# Side-chain edits in a minibinder against Vibrio cholerae VC_0580

The target, UPF0102 protein VC_0580 from Vibrio cholerae serotype O1: MVFVNSRHQGNHYEQMAADYLRRQGLTLVTQNVNYRFGELDLIMRDGNTLVFVEVRYRNNTQHGHAAETVTRTKRARLIKAANCWMLANKMNSHSADFRFDVIAIHQQGQHIDWLKNAITEG

The starting binder, 68 residues long: SREARRRRFKEIAAAQLRRIARERGPSGETVERAYREILEAEDDSPILDLFNDEDMVELVRVLFNLLQ

Computed backbone of the complex, before any changes:
């Protein structure tokens, strides 16, 4: 069995996304927050706004209907993890200024899409 | 309703803190502080709408560990 570089690739792309966002003026708060019910890749700050960033790398040949189901499940896990993290840091999610962004990395970093406010609870 | 969910969360938190106290033996002050922090933190949190019972058990454990 070949252990493909999935964890090392994930860490690499997460760091690439963090570096990209730093160049856009954001600051890193923390990364790789894991709970049983969900995970957060990056937590950044854009001025006074807290930004939960989901990092993805894409292969256009992998699009499909099953990806939509996984995306819905992933969205729920992200929202749960973010609310837990905010509570653990004594923030009120009703009044906190926050958003969810997606960083999509293509061609091993040659192209990066920053999708602001790309994930909602609905 | 949100009131019913908050009551359910309080029941789960109390049960989980009693379980942790039996397993780890934390001081009464530590358990009391954890209970107060968890219950007060949830008064206006959307967690009550998002979390099932199993999620709430894990949340209580996470919050308790942060107070250590």
């Amino acid at each position: 069995m070949v252990f493909v570089n999935s964890r090392h690739q994930g860490n690499h792309y997460e760091q690439m996304a963090a570096d990209y966002l730093r160049r856009q003026g954001l600051t890193l708060v923390t990364q790789n927050v894991n709970y049983r019910f969900g995970e957060l890749d990056l937590i950044m700050r854009d001025g006074n706004t807290l930004v939960f960033v989901e990092v993805r790398y894409r292969n256009n040949t992998q699009h499909g209907h099953a990806a939509e189901t996984v995306t819905r499940t992933k969205r729920a896990r992200l929202i749960k993890a973010a609310n837990c993290w905010m509570l653990a840091n004594k923030m009120n999610s009703h009044s906190a200024d926050f958003r969810f962004d997606v960083i999509a990395i293509h061609q091993q970093g040659q192209h990066i899409d920053w999708l602001k406010n790309a994930i909602t609870e609905g | 309703s949100r009131e019913a969910r908050r009551r359910r969360f309080k029941e789960i938190a109390a049960a989980q803190l009693r379980r942790i106290a039996r397993e780890r033996g934390p001081s009464g002050e530590t358990v009391e502080r954890a209970y107060r922090e968890i219950l007060e933190a949830e008064d206006d949190s959307p967690i009550l709408d998002l979390f099932n019972d199993e999620d709430m058990v894990e949340l209580v454990r996470v919050l308790f560990n942060l107070l250590q």

The site on the target had three parts. A helical face presented I79, K80, N83, C84, L87 and A88. A strand carrying Y35 led into a loop with R36 and F37, and another loop supplied the polar N92, S93 and H94. The binder met this surface with its second, third and fourth helices. Every structure and binding outcome here was computed, not measured.

Each step edited the running best, which at first was the starting binder.

## Step 1: Positions 37, 41 and 58

Three edits came together: E to W at position 37, A to F at position 41 and E to Q at position 58. In binder helix 2, E37 formed a salt bridge with target K90, and A41 touched target L87. In helix 4, E58 lay against target R36 and F37.

The prediction flagged the trio as probably looser than the running best. The variant could not be placed reliably on the target. The two new aromatic side chains may have crowded the interface, but no single edit could be blamed.

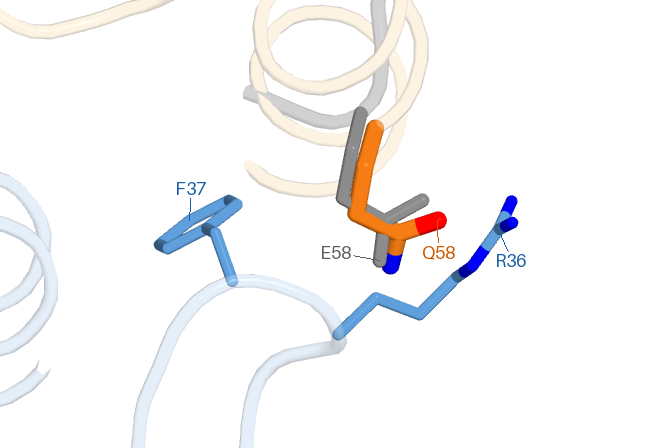
E to Q at position 58, with the old side chain in gray, the new one in orange, and target R36 and F37 in blue. Dashes in these pictures mark polar contacts in a single prediction; only those that persist from model to model count as bonds in the text.

## Step 2: Position 41

The edit was A to M at position 41, where alanine's methyl group touched target L87.

Set against the running best, the variant was predicted to bind tighter, and it was carried forward. M41 also met target L87, and its longer, flexible side chain probably covered that leucine more fully. The gain came despite lost polar links from binder E37 and D44 to target K90 and N92.

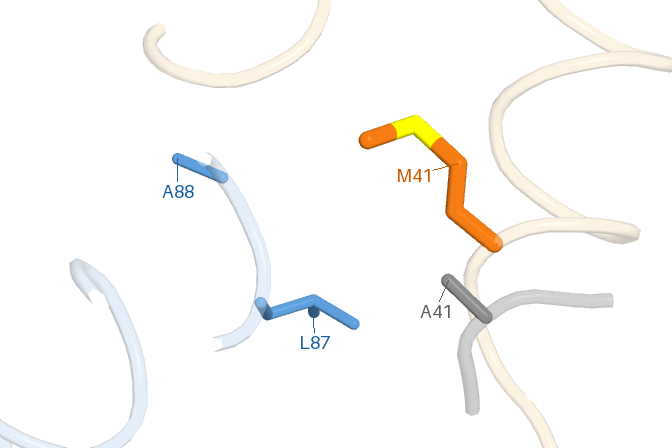
A to M at position 41, beside target L87 and A88.

## Step 3: Position 50

In helix 3, L to I at position 50 replaced a leucine that rested on target I79 and N83.

Swapped into the running best, isoleucine impaired modelled binding. I50 touched target K80 instead, while binder M41 and L63 lost contact with target L87 and A88. Isoleucine branches closer to the backbone than leucine, which may have shifted how the helix sat.

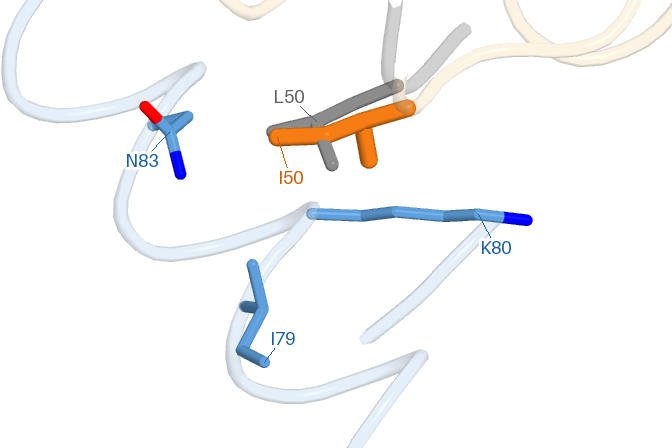
L to I at position 50, with target I79, K80 and N83.

## Step 4: Positions 3, 44 and 51

This step combined E to A at position 3, D to K at position 44 and F to L at position 51. E3, in helix 1, had no lasting target contact. D44, in helix 2, grazed target N92, and the loop residue F51 lay against target F37 and K80.

With these edits, predicted binding improved, and all three were kept. A3 stayed out of contact, and L51 retained both partners. K44 leaned on target N92 and made backbone hydrogen bonds with target S93, while binder S45 and P46 gained contacts with target N83. The binder may have seated better, though the credit belonged to the group.

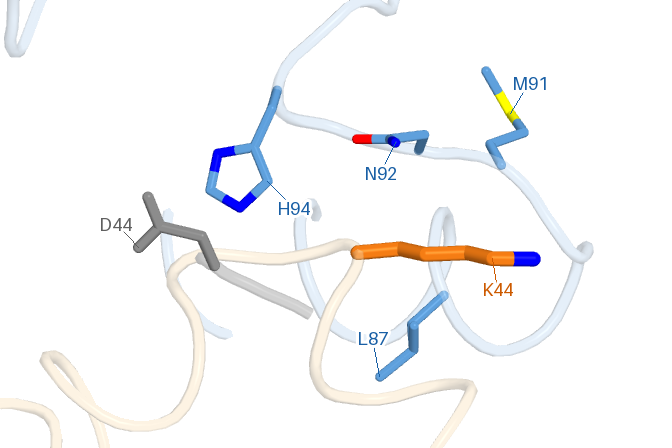
D to K at position 44, with the old binder laid onto the new pose near target L87, M91, N92 and H94.

## Step 5: Positions 10, 32 and 55

The edits were K to L at position 10, E to R at position 32 and D to E at position 55. Only D55, in helix 4, engaged the target, touching its F37 and forming a salt bridge with its K80.

Computed binding came out about equal to the running best, which stayed in place. L10 and R32 remained off the interface. E55 preserved both interactions and also lay along target K80, so either acid seemed able to reach the lysine.

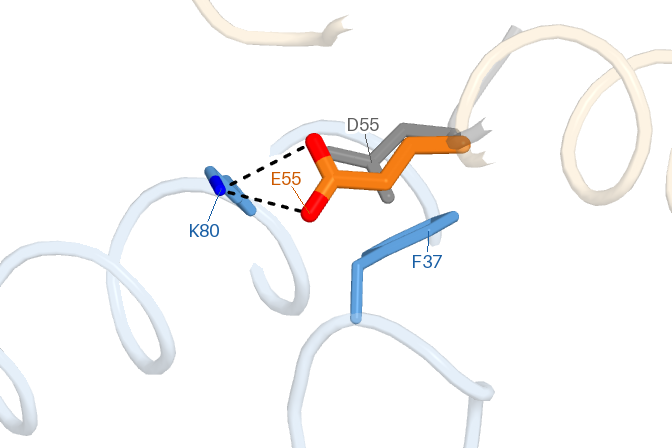
D to E at position 55, with target F37 and K80.

## Step 6: Position 59

In helix 4, L to V at position 59 shortened a side chain that lightly brushed target F37, C84 and L87.

In the modelled complex, this was an affinity-reducing change. V59 met only target F37, and binder S45 and P46 lost their contacts with target N83. Leucine's reach probably helped fill the space between the target's loop and helix.

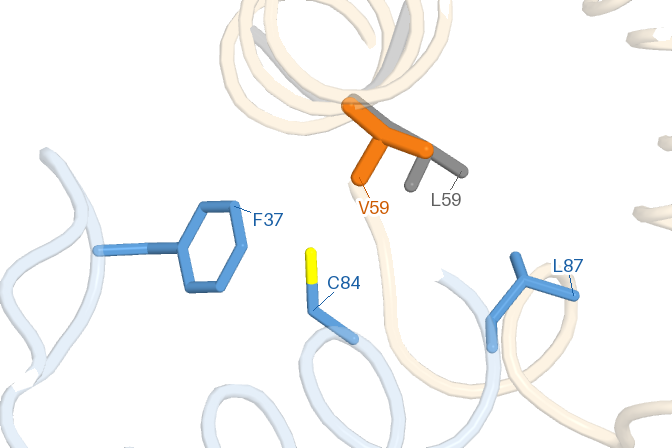
L to V at position 59, among target F37, C84 and L87.

## Step 7: Position 45

Next came S to T at position 45, a loop serine that hydrogen-bonded to target N83 and, through its backbone, to target H94.

The edit was flagged in prediction as probably looser than the running best. T45 contacted target L87 and N92 and bonded to the backbone of target M91, while binder K44 lost its backbone pairing with target S93. Accommodating the extra methyl group may have rearranged the loop.

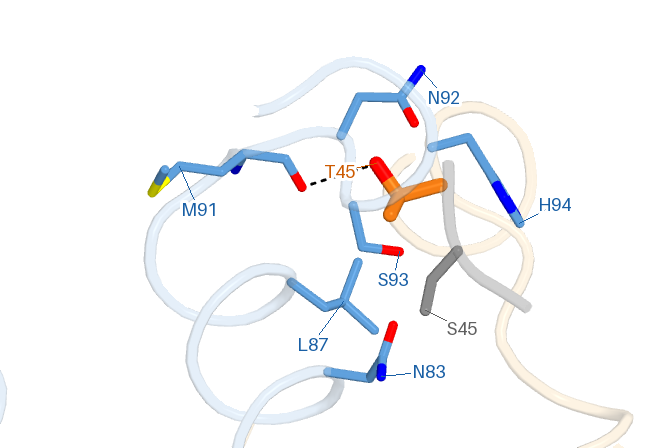
S to T at position 45, with target N83, L87 and M91 through H94.

## Step 8: Position 46

In helix 3, P to Y at position 46 replaced a proline nestled against target N83 and H94.

The variant and the running best were predicted to bind about the same, so proline stayed. Y46 kept only target H94, and binder M41 and K44 lost contacts. A tyrosine ring against the histidine may have offset those losses.

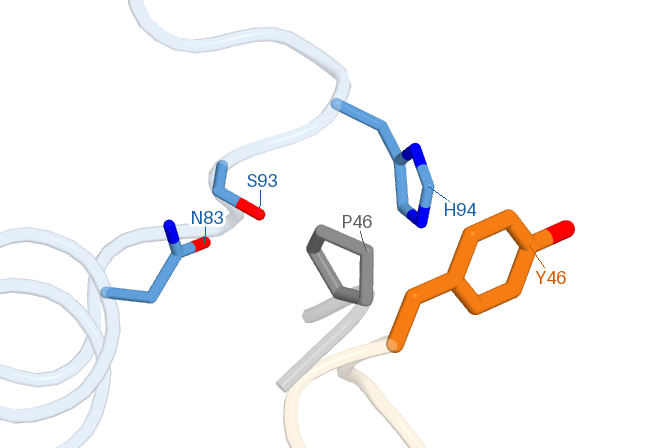
P to Y at position 46, near target N83, S93 and H94.

## Step 9: Position 46

The edit P to L at position 46 put an aliphatic side chain where proline met target N83 and H94.

Placed in the running best, leucine severely impaired predicted binding. No trustworthy bound arrangement emerged, so contacts could not explain why leucine fared so much worse than tyrosine.

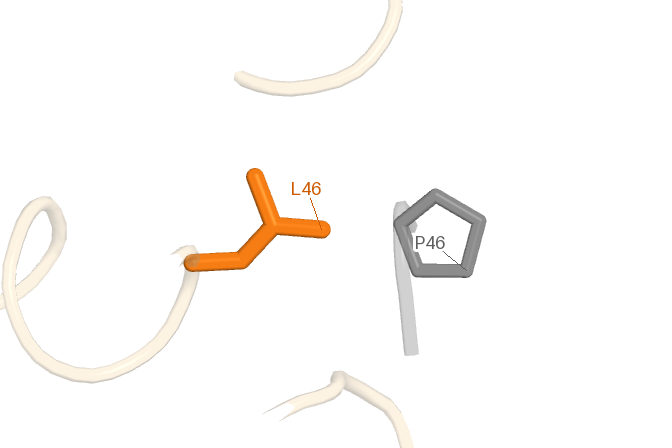
P to L at position 46, with the old binder laid onto the new pose.

## Step 10: Positions 28, 30 and 62

This step joined G to P at position 28, T to E at position 30 and V to I at position 62. The first two sat in helix 2, off the interface, while V62 in helix 4 touched target Y35 and C84.

With these edits, computed binding held steady, and none was kept. I62 added target F37 to its partners, but binder E58 lost a hydrogen bond to the backbone of target R36. The gain and loss may have cancelled.

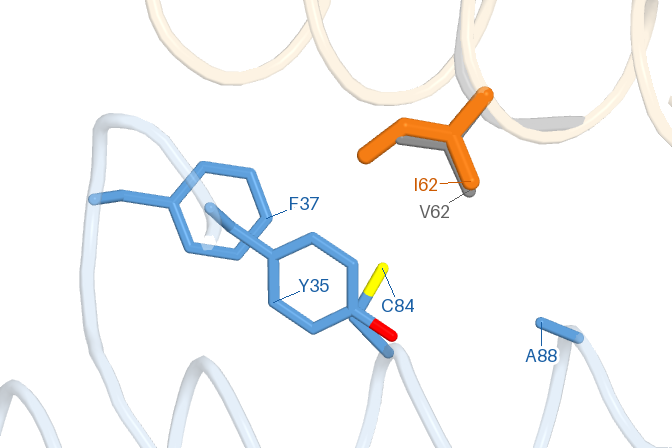
V to I at position 62, with target Y35, F37, C84 and A88.

## Step 11: Position 61

In helix 4, R to H at position 61 replaced a positive charge lying close to another, target R36.

Predicted binding came out level with the running best, and arginine stayed. H61 made no persistent contact, while binder E58 picked up target Y35. Any repulsion between the arginines was probably minor, perhaps because water screened it.

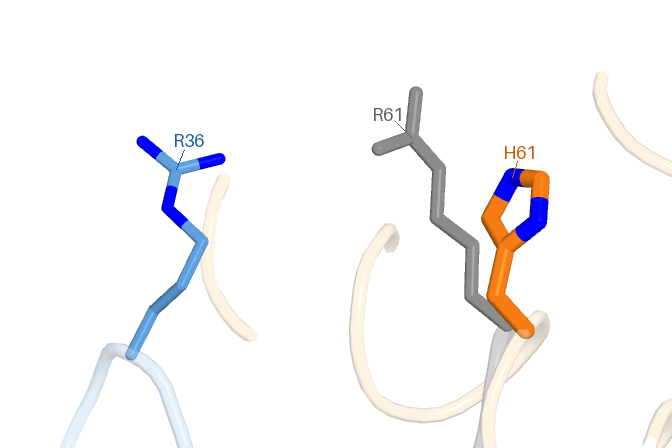
R to H at position 61, near target R36.

## Step 12: Position 58

The edit was E to W at position 58. The glutamate lay against target R36 and F37 and hydrogen-bonded to that arginine's backbone.

For the complex, this was predicted to be an affinity-reducing change. W58 touched both residues without making the hydrogen bond, and binder S45 lost its bond to target N83. Tryptophan cannot accept a hydrogen bond as a carboxylate does, which plausibly explained the cost.

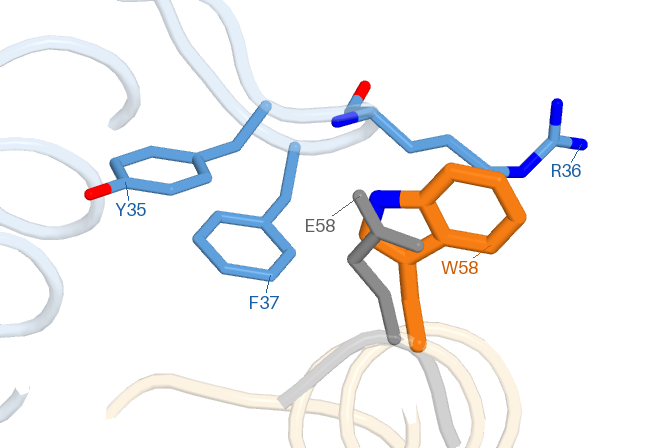
E to W at position 58, with target Y35, R36 and F37.

## Step 13: Position 50

The edit L to D at position 50 replaced a leucine that by now contacted target I79, K80 and N83.

The prediction flagged aspartate as probably far looser than the running best, and gave no dependable placement of the binder. A short, charged side chain would likely give up nonpolar packing here and pay heavily to shed its water, even near a lysine.

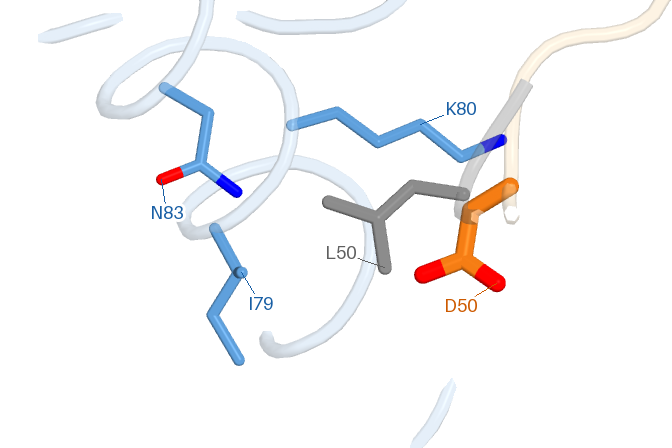
L to D at position 50, with target I79, K80 and N83.

## Step 14: Position 44

The edit was K to N at position 44, where lysine touched target N92 and made backbone hydrogen bonds with target S93.

Compared with the running best, the variant was expected to bind about equally, and it was set aside. N44 kept the target N92 contact and the backbone pairing, although binder S45, P46 and L51 lost contacts. The positive charge therefore seemed dispensable.

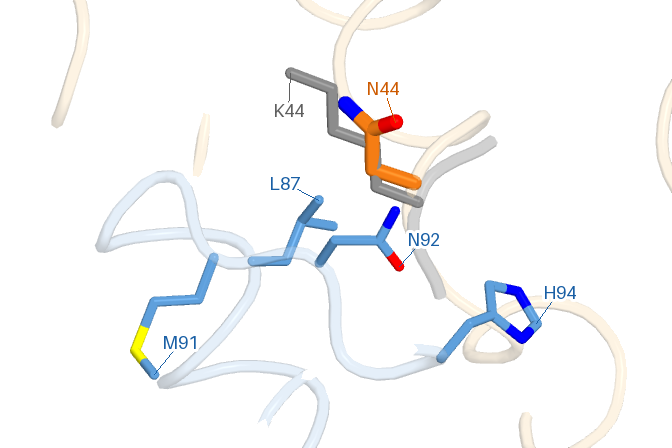
K to N at position 44, near target L87, M91, N92 and H94.

## Step 15: Position 42

In helix 2, E to V at position 42 changed a residue that only skimmed target L87.

Swapped into the running best, valine boosted predicted binding and was carried forward. V42 still only skimmed target L87, and binder K44 lost its links to target N92 and S93, so the contacts did not explain the gain. Removing a charge beside a nonpolar patch may have helped.

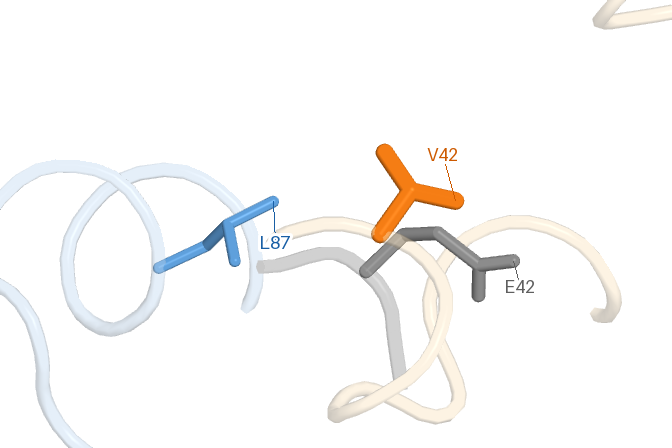
E to V at position 42, beside target L87.

## Step 16: Position 55

Here D to E at position 55 was made alone. The aspartate touched target F37 and paired with the charge of target K80.

With glutamate, modelled binding held steady, and aspartate stayed. E55 kept both interactions and added packing against target K80. As in step 5, the acid's length appeared to matter little.

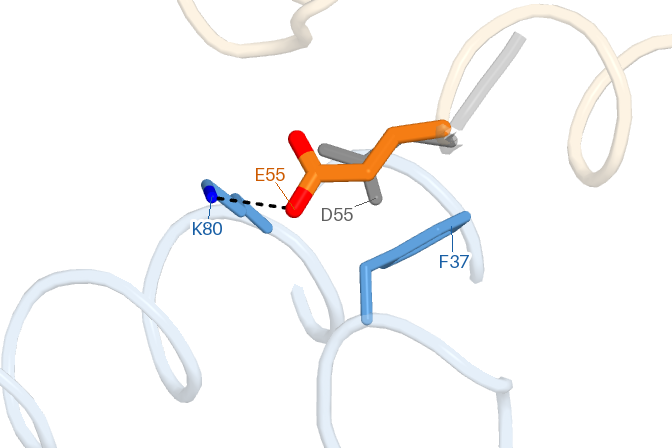
D to E at position 55, beside target F37 and K80.

## Step 17: Positions 3, 50 and 55

The edits were A to E at position 3, L to I at position 50 and D to E at position 55. A3 was off the interface, L50 met target I79, K80 and N83, and D55 met target F37 and K80.

Predicted binding came out weaker than for the running best. I50 and E55 kept those partners, but binder E58 lost its hydrogen bond to target R36, and binder R61 moved near that arginine. Steps 3 and 16 made isoleucine the likeliest cause, although position 3 was never edited alone.

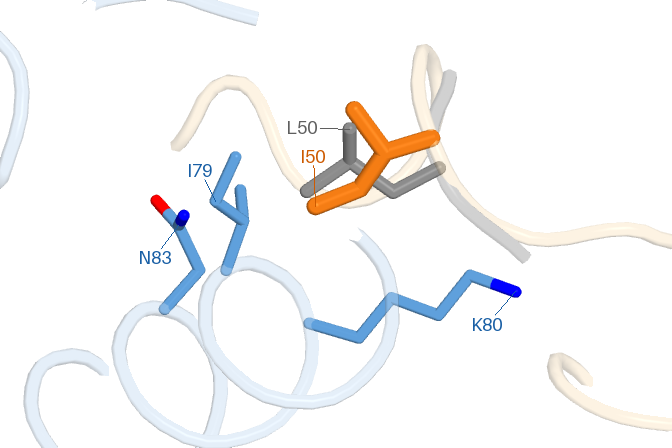
L to I at position 50, beside target I79, K80 and N83.

## Step 18: Position 57

In helix 4, V to Y at position 57 enlarged a residue with no regular partner on the target.

In the computed complex, this was an affinity-neutral change, and it was not kept. Y57 found no partner either, probably because it faced away from the site. Elsewhere, binder E54 gained target R36, and binder L50 lost target K80.

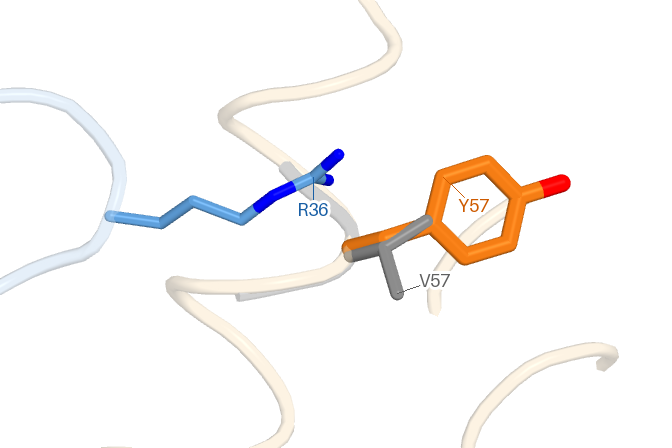
V to Y at position 57, with target R36.

## The overall best design

The best design was the variant from step 15: SRAARRRRFKEIAAAQLRRIARERGPSGETVERAYREILEMVDKSPILDLLNDEDMVELVRVLFNLLQ

It carried A3, M41, V42, K44 and L51 from steps 2, 4 and 15. Its interface was modelled with confidence, and its predicted binding was far better than that of the starting binder.

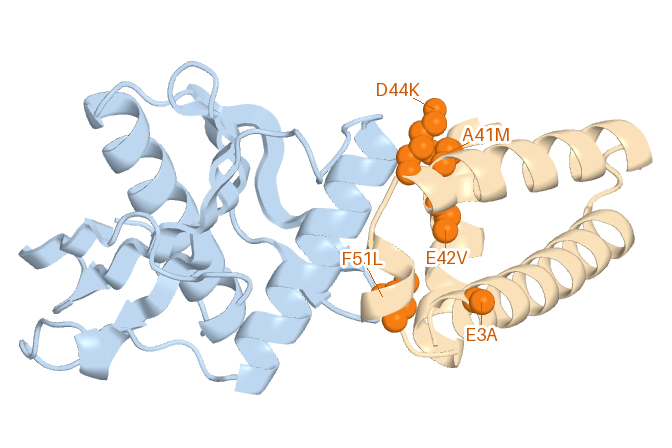
The whole final complex, with the target in pale blue, the binder in pale orange and the side chains that differ from the start as orange spheres.

## What this target wants from a binder

The predictions favored nonpolar cover for the target's helical face. Binder M41, I47 and L63 gathered around target L87, binder L50 and L51 lay against target K80, and binder V62 and L66 covered target Y35 and A88. Single edits favored methionine over alanine at position 41, valine over glutamate at 42, and leucine at both 50 and 59.

Among polar binder residues, the predictions favored serine at 45 and glutamate at 58, the latter bonding to the backbone of target R36. Either acid served at 55, opposite target K80, and lysine or asparagine served at 44.

The predictions argued against isoleucine and especially aspartate at binder position 50, valine at 59, threonine at 45 and tryptophan at 58. At 46 they tolerated proline or tyrosine against target H94, but strongly disfavored leucine.